User: Which part of the cupin does this nanobody cover, and what holds it there? The target is a cupin type-2 domain-containing protein from Chloroflexota, and these are the starting sequences.
Target: MPECQVIHPDSLETEICSGAMTRLAGVSQALAGATGIHLAIATIPPGCASSPHYHVNCESAIYVMKGHGRFIIGENLDNELPIGPGDFIYVPQDGVHQPVNDSNEVMELIVARNTPVEIVEEYTAKQS
Starting nanobody: QVQLQESGGGLVQAGDSLRLSCAASGRTSSIAAVGWFRQAPGKEREFVAGITWKKGKTHYADFVKGRFTISRDNVKNTVYLQMNSLKPEDTAVYYCAALVSDIIGGRLDIYYYWGQGTQVTVSS

Predicted structure:
Amino acid sequence: MPECQVIHPDSLETEICSGAMTRLAGVSQALAGATGIHLAIATIPPGCASSPHYHVNCESAIYVMKGHGRFIIGENLDNELPIGPGDFIYVPQDGVHQPVNDSNEVMELIVARNTPVEIVEEYTAKQS
Amino acid sequence: QVQLQESGGGLVQAGDSLRLSCAASGRTSSIAAVGWFRQAPGKEREFVAGITWKKGKTHYADFVKGRFTISRDNVKNTVYLQMNSLKPEDTAVYYCAALVSDIIGGRLDIYYYWGQGTQVTVSS
């Protein structure tokens, strides 16, 4: 019989990814034995951004908990969508994006993915 | 309440090596990760390398290309950045930053603490 689990904040796994972005993972293959999902808090320091990137193997759903900034998209990285607390963001597979924290506090994002292990590729903008 | 003190910067020639240190003090048990960032004049601060506090997992920016190594000394609460094969474009102020997570009032609180920076200058 599979058992439900509670992962408490003191058990979160720290993962460094995409430039200035660091994750505190809660639901993952490593911590919970998850087979189809991942859930983490992603953080971006004040005045910093992740590297532009995309995910080759999953979709992501994001909820903005803290911080104000931009979600930069498009193959030329020239479409800047404002984001702030309470916003929901959909990231399709292969969707290029770069979260940017324009605020003076940490940006905190809840990030859910439909894979327990993501594959990330960094992206260089095409010549505009 | 975490304090970070960088050291080890200086003026070197292209091709030289330099080791930066980041000494952490205060509530170091709350540190989740330490990263090195750099900022050249007129440019944005950018991530260089990071290491997780407990497990020591490392991550590097693509531009490092194996030239830099991040490590830590658990006894001294110090994180190092060994920079080899330095280039003039590595010239910048280098900052260490600590991601701190703590449970305050039953809620997870997340903060970044920064050092004051150390200058690295690479002449050709």

Model: It covers a patch built mostly from strands, with E13 to S18, T22, L24 and I41 to I44 of the target at its heart. P9, D10, P45, P46 and V106 lie in or near its edges, and E108 and E122 add negative charge. On the binder, numbered sequentially along the chain, F47, A33 and H59 pack around the target's I16, K55 forms a salt bridge with its E13, I103 and L108 rest on P9, and Y112 hydrogen-bonds to T43 while packing on P45 and V106. Structures and effects here are all computed, the effects from interface scores; no experiment has tested them.

User: Take I to E at position 51, in CDR2. What does it do?

Model: I51 only grazes the target's I16. The replacement is predicted to be harmless but no improvement, so the parent stays. E51 grazes I16 in the same slight way, and a side chain with so little contact probably has little to lose.

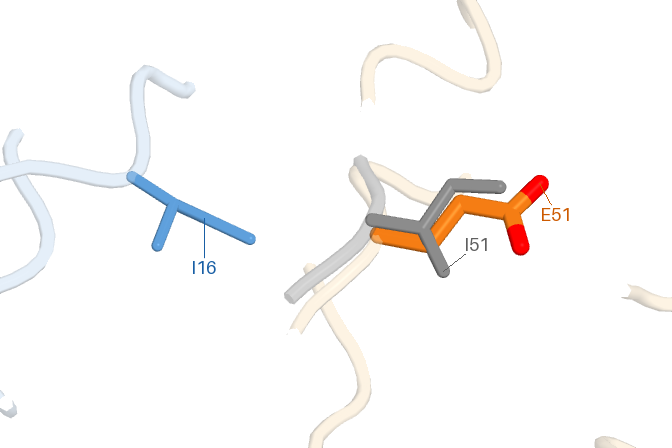
I to E at position 51 beside the target's I16, with the old side chain gray, the new one orange and the target's residue blue. In every panel, a dashed line is a polar contact in that particular model; the discussion ignores those that don't recur across predictions.

User: Now a double mutant: G to E at position 50 and Y to R at position 112.

Model: G50, in CDR2, lies at the fringe of I16. Y112, in CDR3, has the hydrogen bond to T43 and the packing on P45 and V106. Computed binding goes down sharply, and the model no longer places the nanobody on the target with any confidence. The parent is kept. R112 gives up an aromatic ring that sits against greasy residues, which may contribute, but the pair can't be separated here.

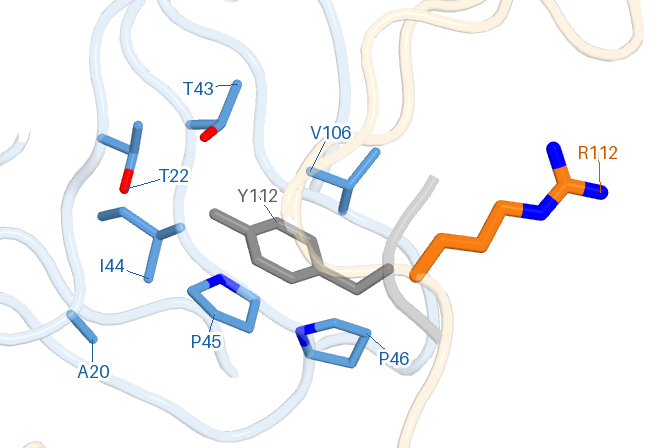
Y to R at position 112, laid onto the parent's pose, near the target's T43, P45 and V106.

User: What if position 50 goes from G to S, together with H to S at position 59?

Model: H59, also in CDR2, packs on the target's I16 and C17, while G50 just grazes I16. This mutant comes out level with the parent, which remains in place. S59 still packs on I16 but loses C17, S50 grazes I16 as the glycine did, and the binder's A33 and F47 lose their contacts with I16. Serine is small and polar, so the patch seems to tolerate it at both positions, at least in combination.

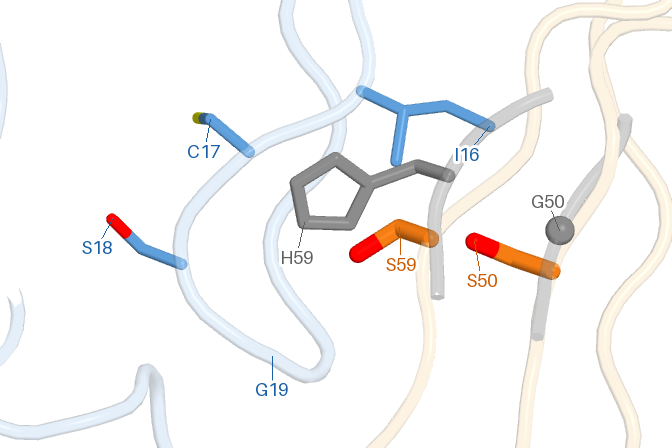
G to S at position 50 and H to S at position 59, near the target's I16 and C17.

User: Next, R to E at position 107 in CDR3.

Model: R107 has no steady contact with the target. Even so, the mutant comes out ahead in the prediction, by a plain margin, and becomes the new parent. E107 makes no steady contact either, though H59 now hydrogen-bonds to the backbone of the target's C17. The contacts don't really explain the gain; a negative charge in the neighborhood of the target's K66 may be mildly favorable.

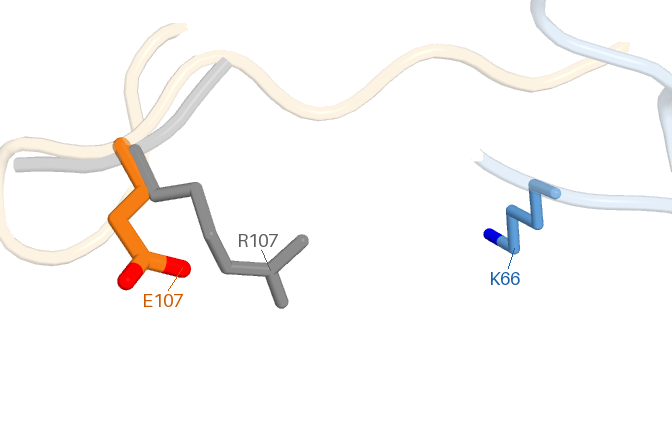
R to E at position 107, with the target's K66 nearby.

User: With E107 in the parent, how does Y to I at position 112 fare?

Model: Y112 supplies the hydrogen bond to T43 and packs on P45 and V106. The replacement is expected to hurt, clearly though not drastically, so the parent is unchanged. I112 still packs on P45 and V106, but it has no hydroxyl and can't replace the bond to T43, which is the likely cost. The H59 bond to C17 disappears as well.

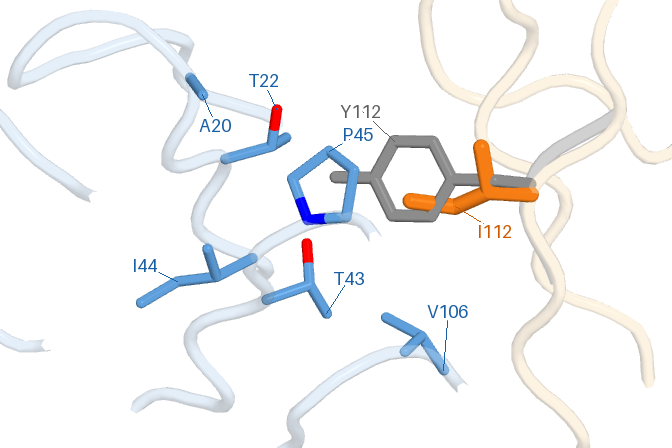
Y to I at position 112, near the target's T43, P45 and V106.

User: Then two at once: A to R at position 32 in CDR1, and I to L at position 110 in CDR3.

Model: A32 packs on the target's T14, and I110 packs on L24, T43 and E108. The pair is predicted to boost binding, again by a plain margin, and both replacements pass into the parent. R32 hydrogen-bonds to T14 and to the backbone of L12, and also packs on L24. L110 keeps L24 and E108 but drops T43, while Y112 gains contacts with I44 and P46. Arginine's longer, polar side chain offers bonds that alanine cannot, a plausible source of the gain, though the two replacements were not tried apart.

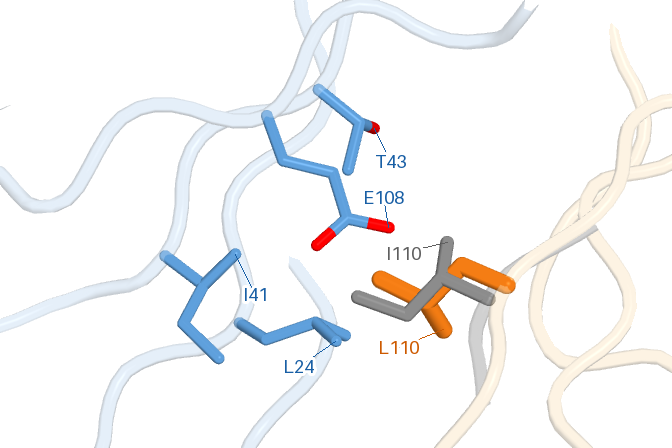
I to L at position 110, near the target's L24, T43 and E108.

User: On that parent, try I to L at position 103 with Y to E at position 111, both in CDR3.

Model: I103 packs on the target's P9 and D10; Y111 has no steady contact. The prediction shows no real change, and the parent stands. L103 holds on to P9 but not D10, and E111 still touches nothing steadily. Leucine and isoleucine are similar in size and greasiness, which probably explains why the swap costs so little.

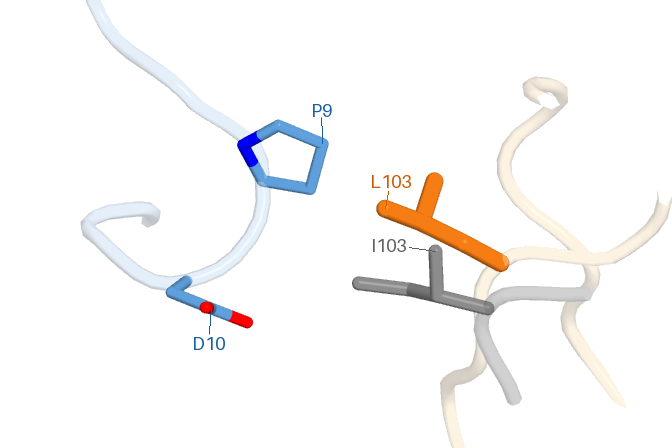
I to L at position 103, near the target's P9 and D10.

User: And the same I to L at position 103, this time with S to F at position 29 in CDR1?

Model: S29 has no steady contact with the target, and I103 has its packing on P9 and D10. This mutant falls far behind in the prediction, without a trustworthy placement on the target, so the parent holds. Since L103 is tolerated alongside E111, suspicion falls on F29, a much bulkier side chain than serine, but this mutant alone can't settle it.

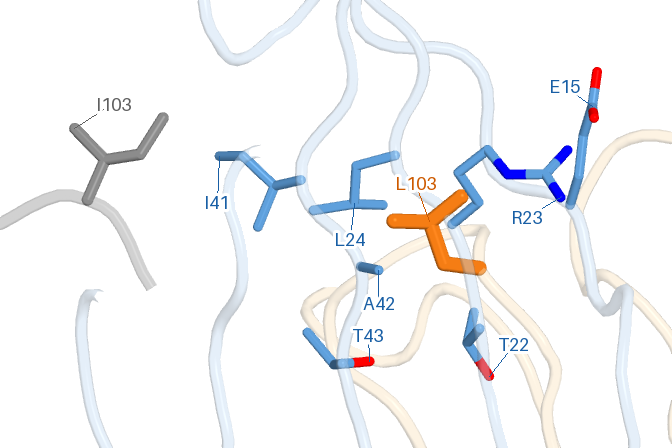
I to L at position 103, laid onto the parent's pose, with the target's T22, L24 and T43 among the residues drawn.

User: What does Y to E at position 111 do by itself?

Model: Y111 makes no steady contact. Its replacement is predicted to be harmless, with no gain to carry forward. E111 stays clear of the target too, and the only listed loss is Y112's contact with P46. A side chain that isn't engaged can probably change its charge at little cost.

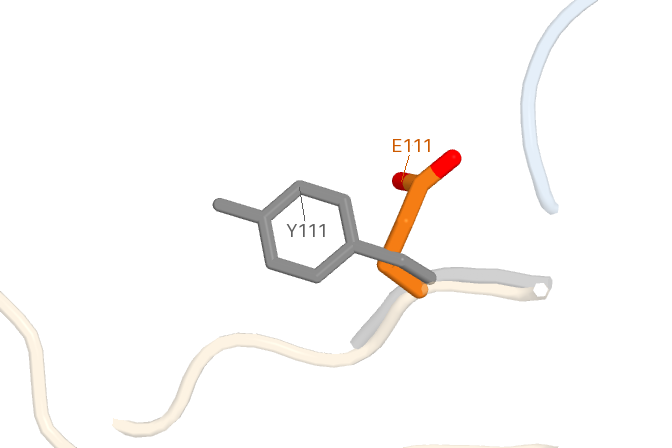
Y to E at position 111, with no target residue close enough to be drawn.

User: Now K to G at position 55 in CDR2, with V to T at position 100 in CDR3.

Model: K55 forms the salt bridge with the target's E13, whereas V100 has no steady contact. Computed binding goes down by a large amount, the modelled complex loses its confident arrangement, and the parent is retained. Glycine has no side chain with which to answer E13's charge, so the lost salt bridge is a reasonable suspect, though T100 came along with it.

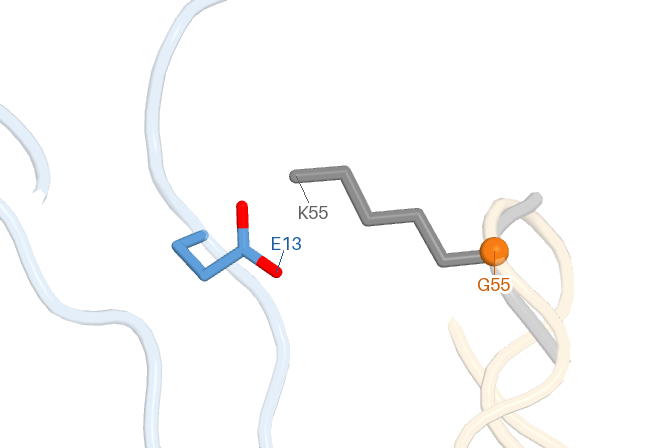
K to G at position 55, laid onto the parent's pose, facing the target's E13.

User: Does S to F at position 29 look any different alone?

Model: S29 again starts with no steady contact. Alone, the replacement is predicted to be strongly harmful, and the nanobody's placement becomes unreliable; the parent remains. F29 is therefore enough to account for the earlier drop alongside L103. The contacts don't show why, but a large aromatic ring may simply fit poorly where a small serine sat.

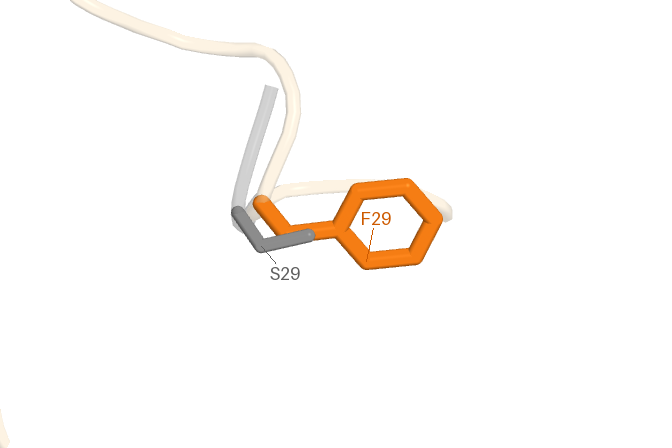
S to F at position 29, laid onto the parent's pose, with no target residue close enough to be drawn.

User: How about S to A at position 101 together with Y to E at position 111?

Model: Neither S101 nor Y111, both in CDR3, has a steady contact. The mutant is expected to perform about as the parent does, so nothing is carried forward. A101 and E111 don't engage the target either, and Y112 loses its contact with I44. Both changes lie away from the main contacts, which probably keeps their effect small.

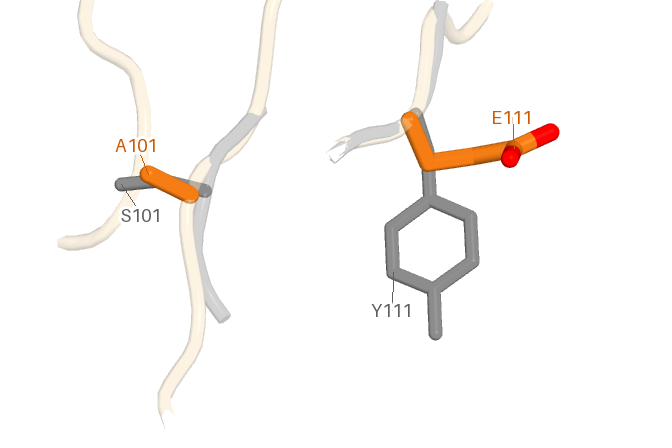
S to A at position 101 and Y to E at position 111, with no target residue close enough to be drawn.

User: Back to position 50: G to M?

Model: G50 just grazes the target's I16. This single replacement is predicted to diminish binding severely, with no dependable pose left, and the parent stays put. Serine was tolerated here alongside S59, so size is the likely problem: methionine's long side chain may need room that this close-packed spot lacks.

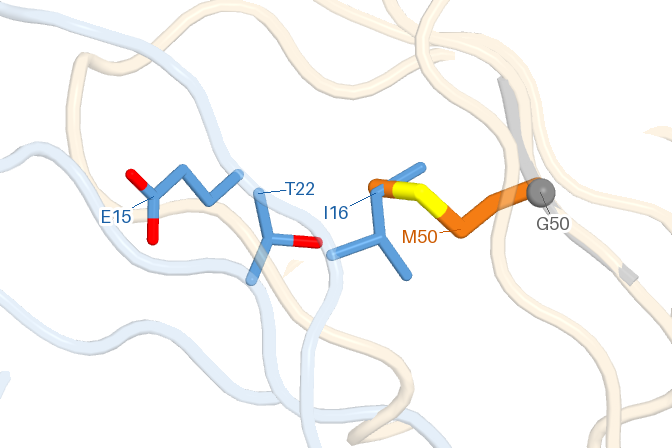
G to M at position 50, laid onto the parent's pose, near the target's E15, I16 and T22.

User: And Y to F at position 112, which keeps the ring?

Model: In the current parent Y112 hydrogen-bonds to T43 and packs on T43, I44, P45, P46 and V106. The mutant comes out behind in the prediction, a plain loss, and the parent is kept. F112 still packs on P45, P46 and V106, but its contacts with T43 and I44 are gone, and so is the hydrogen bond. As with I112, the missing hydroxyl is the likeliest cause.

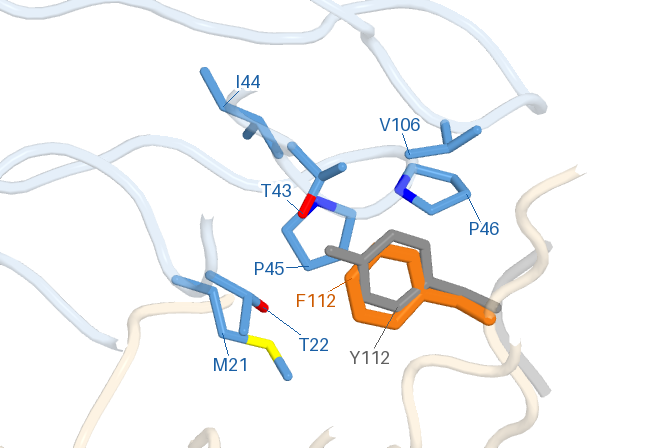
Y to F at position 112, near the target's T43, I44, P45 and V106.

User: Finally, K to G at position 55 with I to L at position 103?

Model: K55 has its salt bridge to E13, and I103 packs on P9 and D10. Computed binding drops far below the parent's, again without a confident pose, so the parent doesn't change. L103 was harmless beside E111, which makes the loss of K55's positive charge the more likely cause.

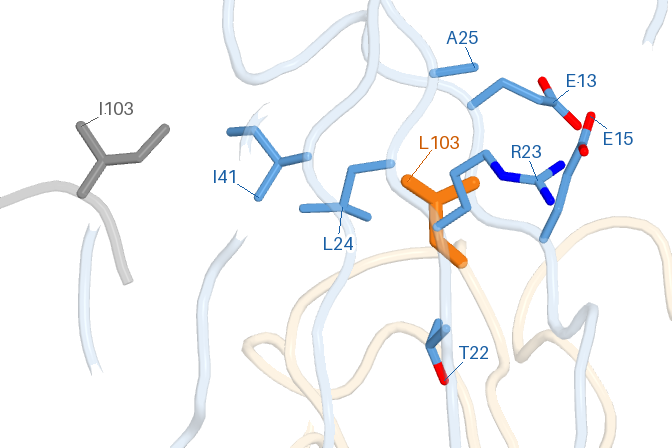
I to L at position 103, laid onto the parent's pose, with the target's E13, T22 and L24 among the residues drawn.

User: So which design stands at the end?

Model: The best in the predictions is the parent carrying R107E, A32R and I110L. It is predicted to bind better than the starting nanobody, and its modelled interface is held with moderate confidence.
Final nanobody: QVQLQESGGGLVQAGDSLRLSCAASGRTSSIRAVGWFRQAPGKEREFVAGITWKKGKTHYADFVKGRFTISRDNVKNTVYLQMNSLKPEDTAVYYCAALVSDIIGGELDLYYYWGQGTQVTVSS

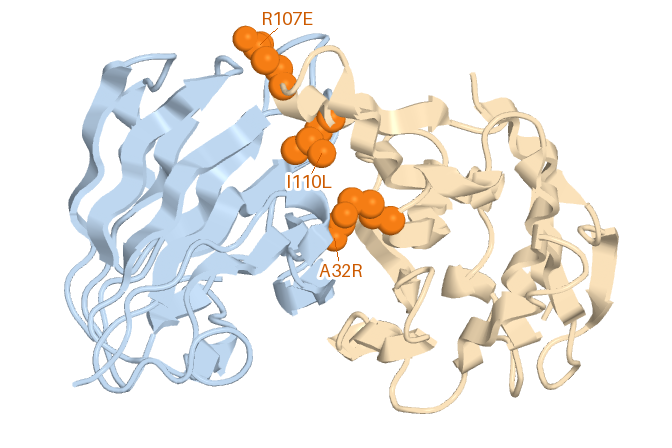
The whole final complex, with the target pale blue, the nanobody pale orange and the changed side chains as orange spheres.

User: What, then, does this target want from a binder?

Model: The predictions favor a tyrosine at position 112, whose ring packs on P45 and V106 and whose hydroxyl suits T43; phenylalanine and isoleucine both fall short. They also favor a positive charge at position 55 facing E13, though glycine there was only tried in company. At position 32, a long polar side chain such as arginine can reach L12, T14 and L24, and a greasy one at 110 suits L24; their credit is shared. Position 103 wants a greasy side chain against P9, with isoleucine or leucine serving. F47 and A33 pack on I16 and look worth keeping, but neither was varied.

Glutamate at 107 is favored for reasons the contacts leave unclear, while position 111 accepts glutamate without benefit. What to avoid is bulk at positions 29 and 50: phenylalanine at 29 and methionine at 50 are each predicted to be very damaging alone, while small serine at 50 is tolerated alongside S59. The binder's D62 also sits near the target's E122, a like-charge pairing that remains untested.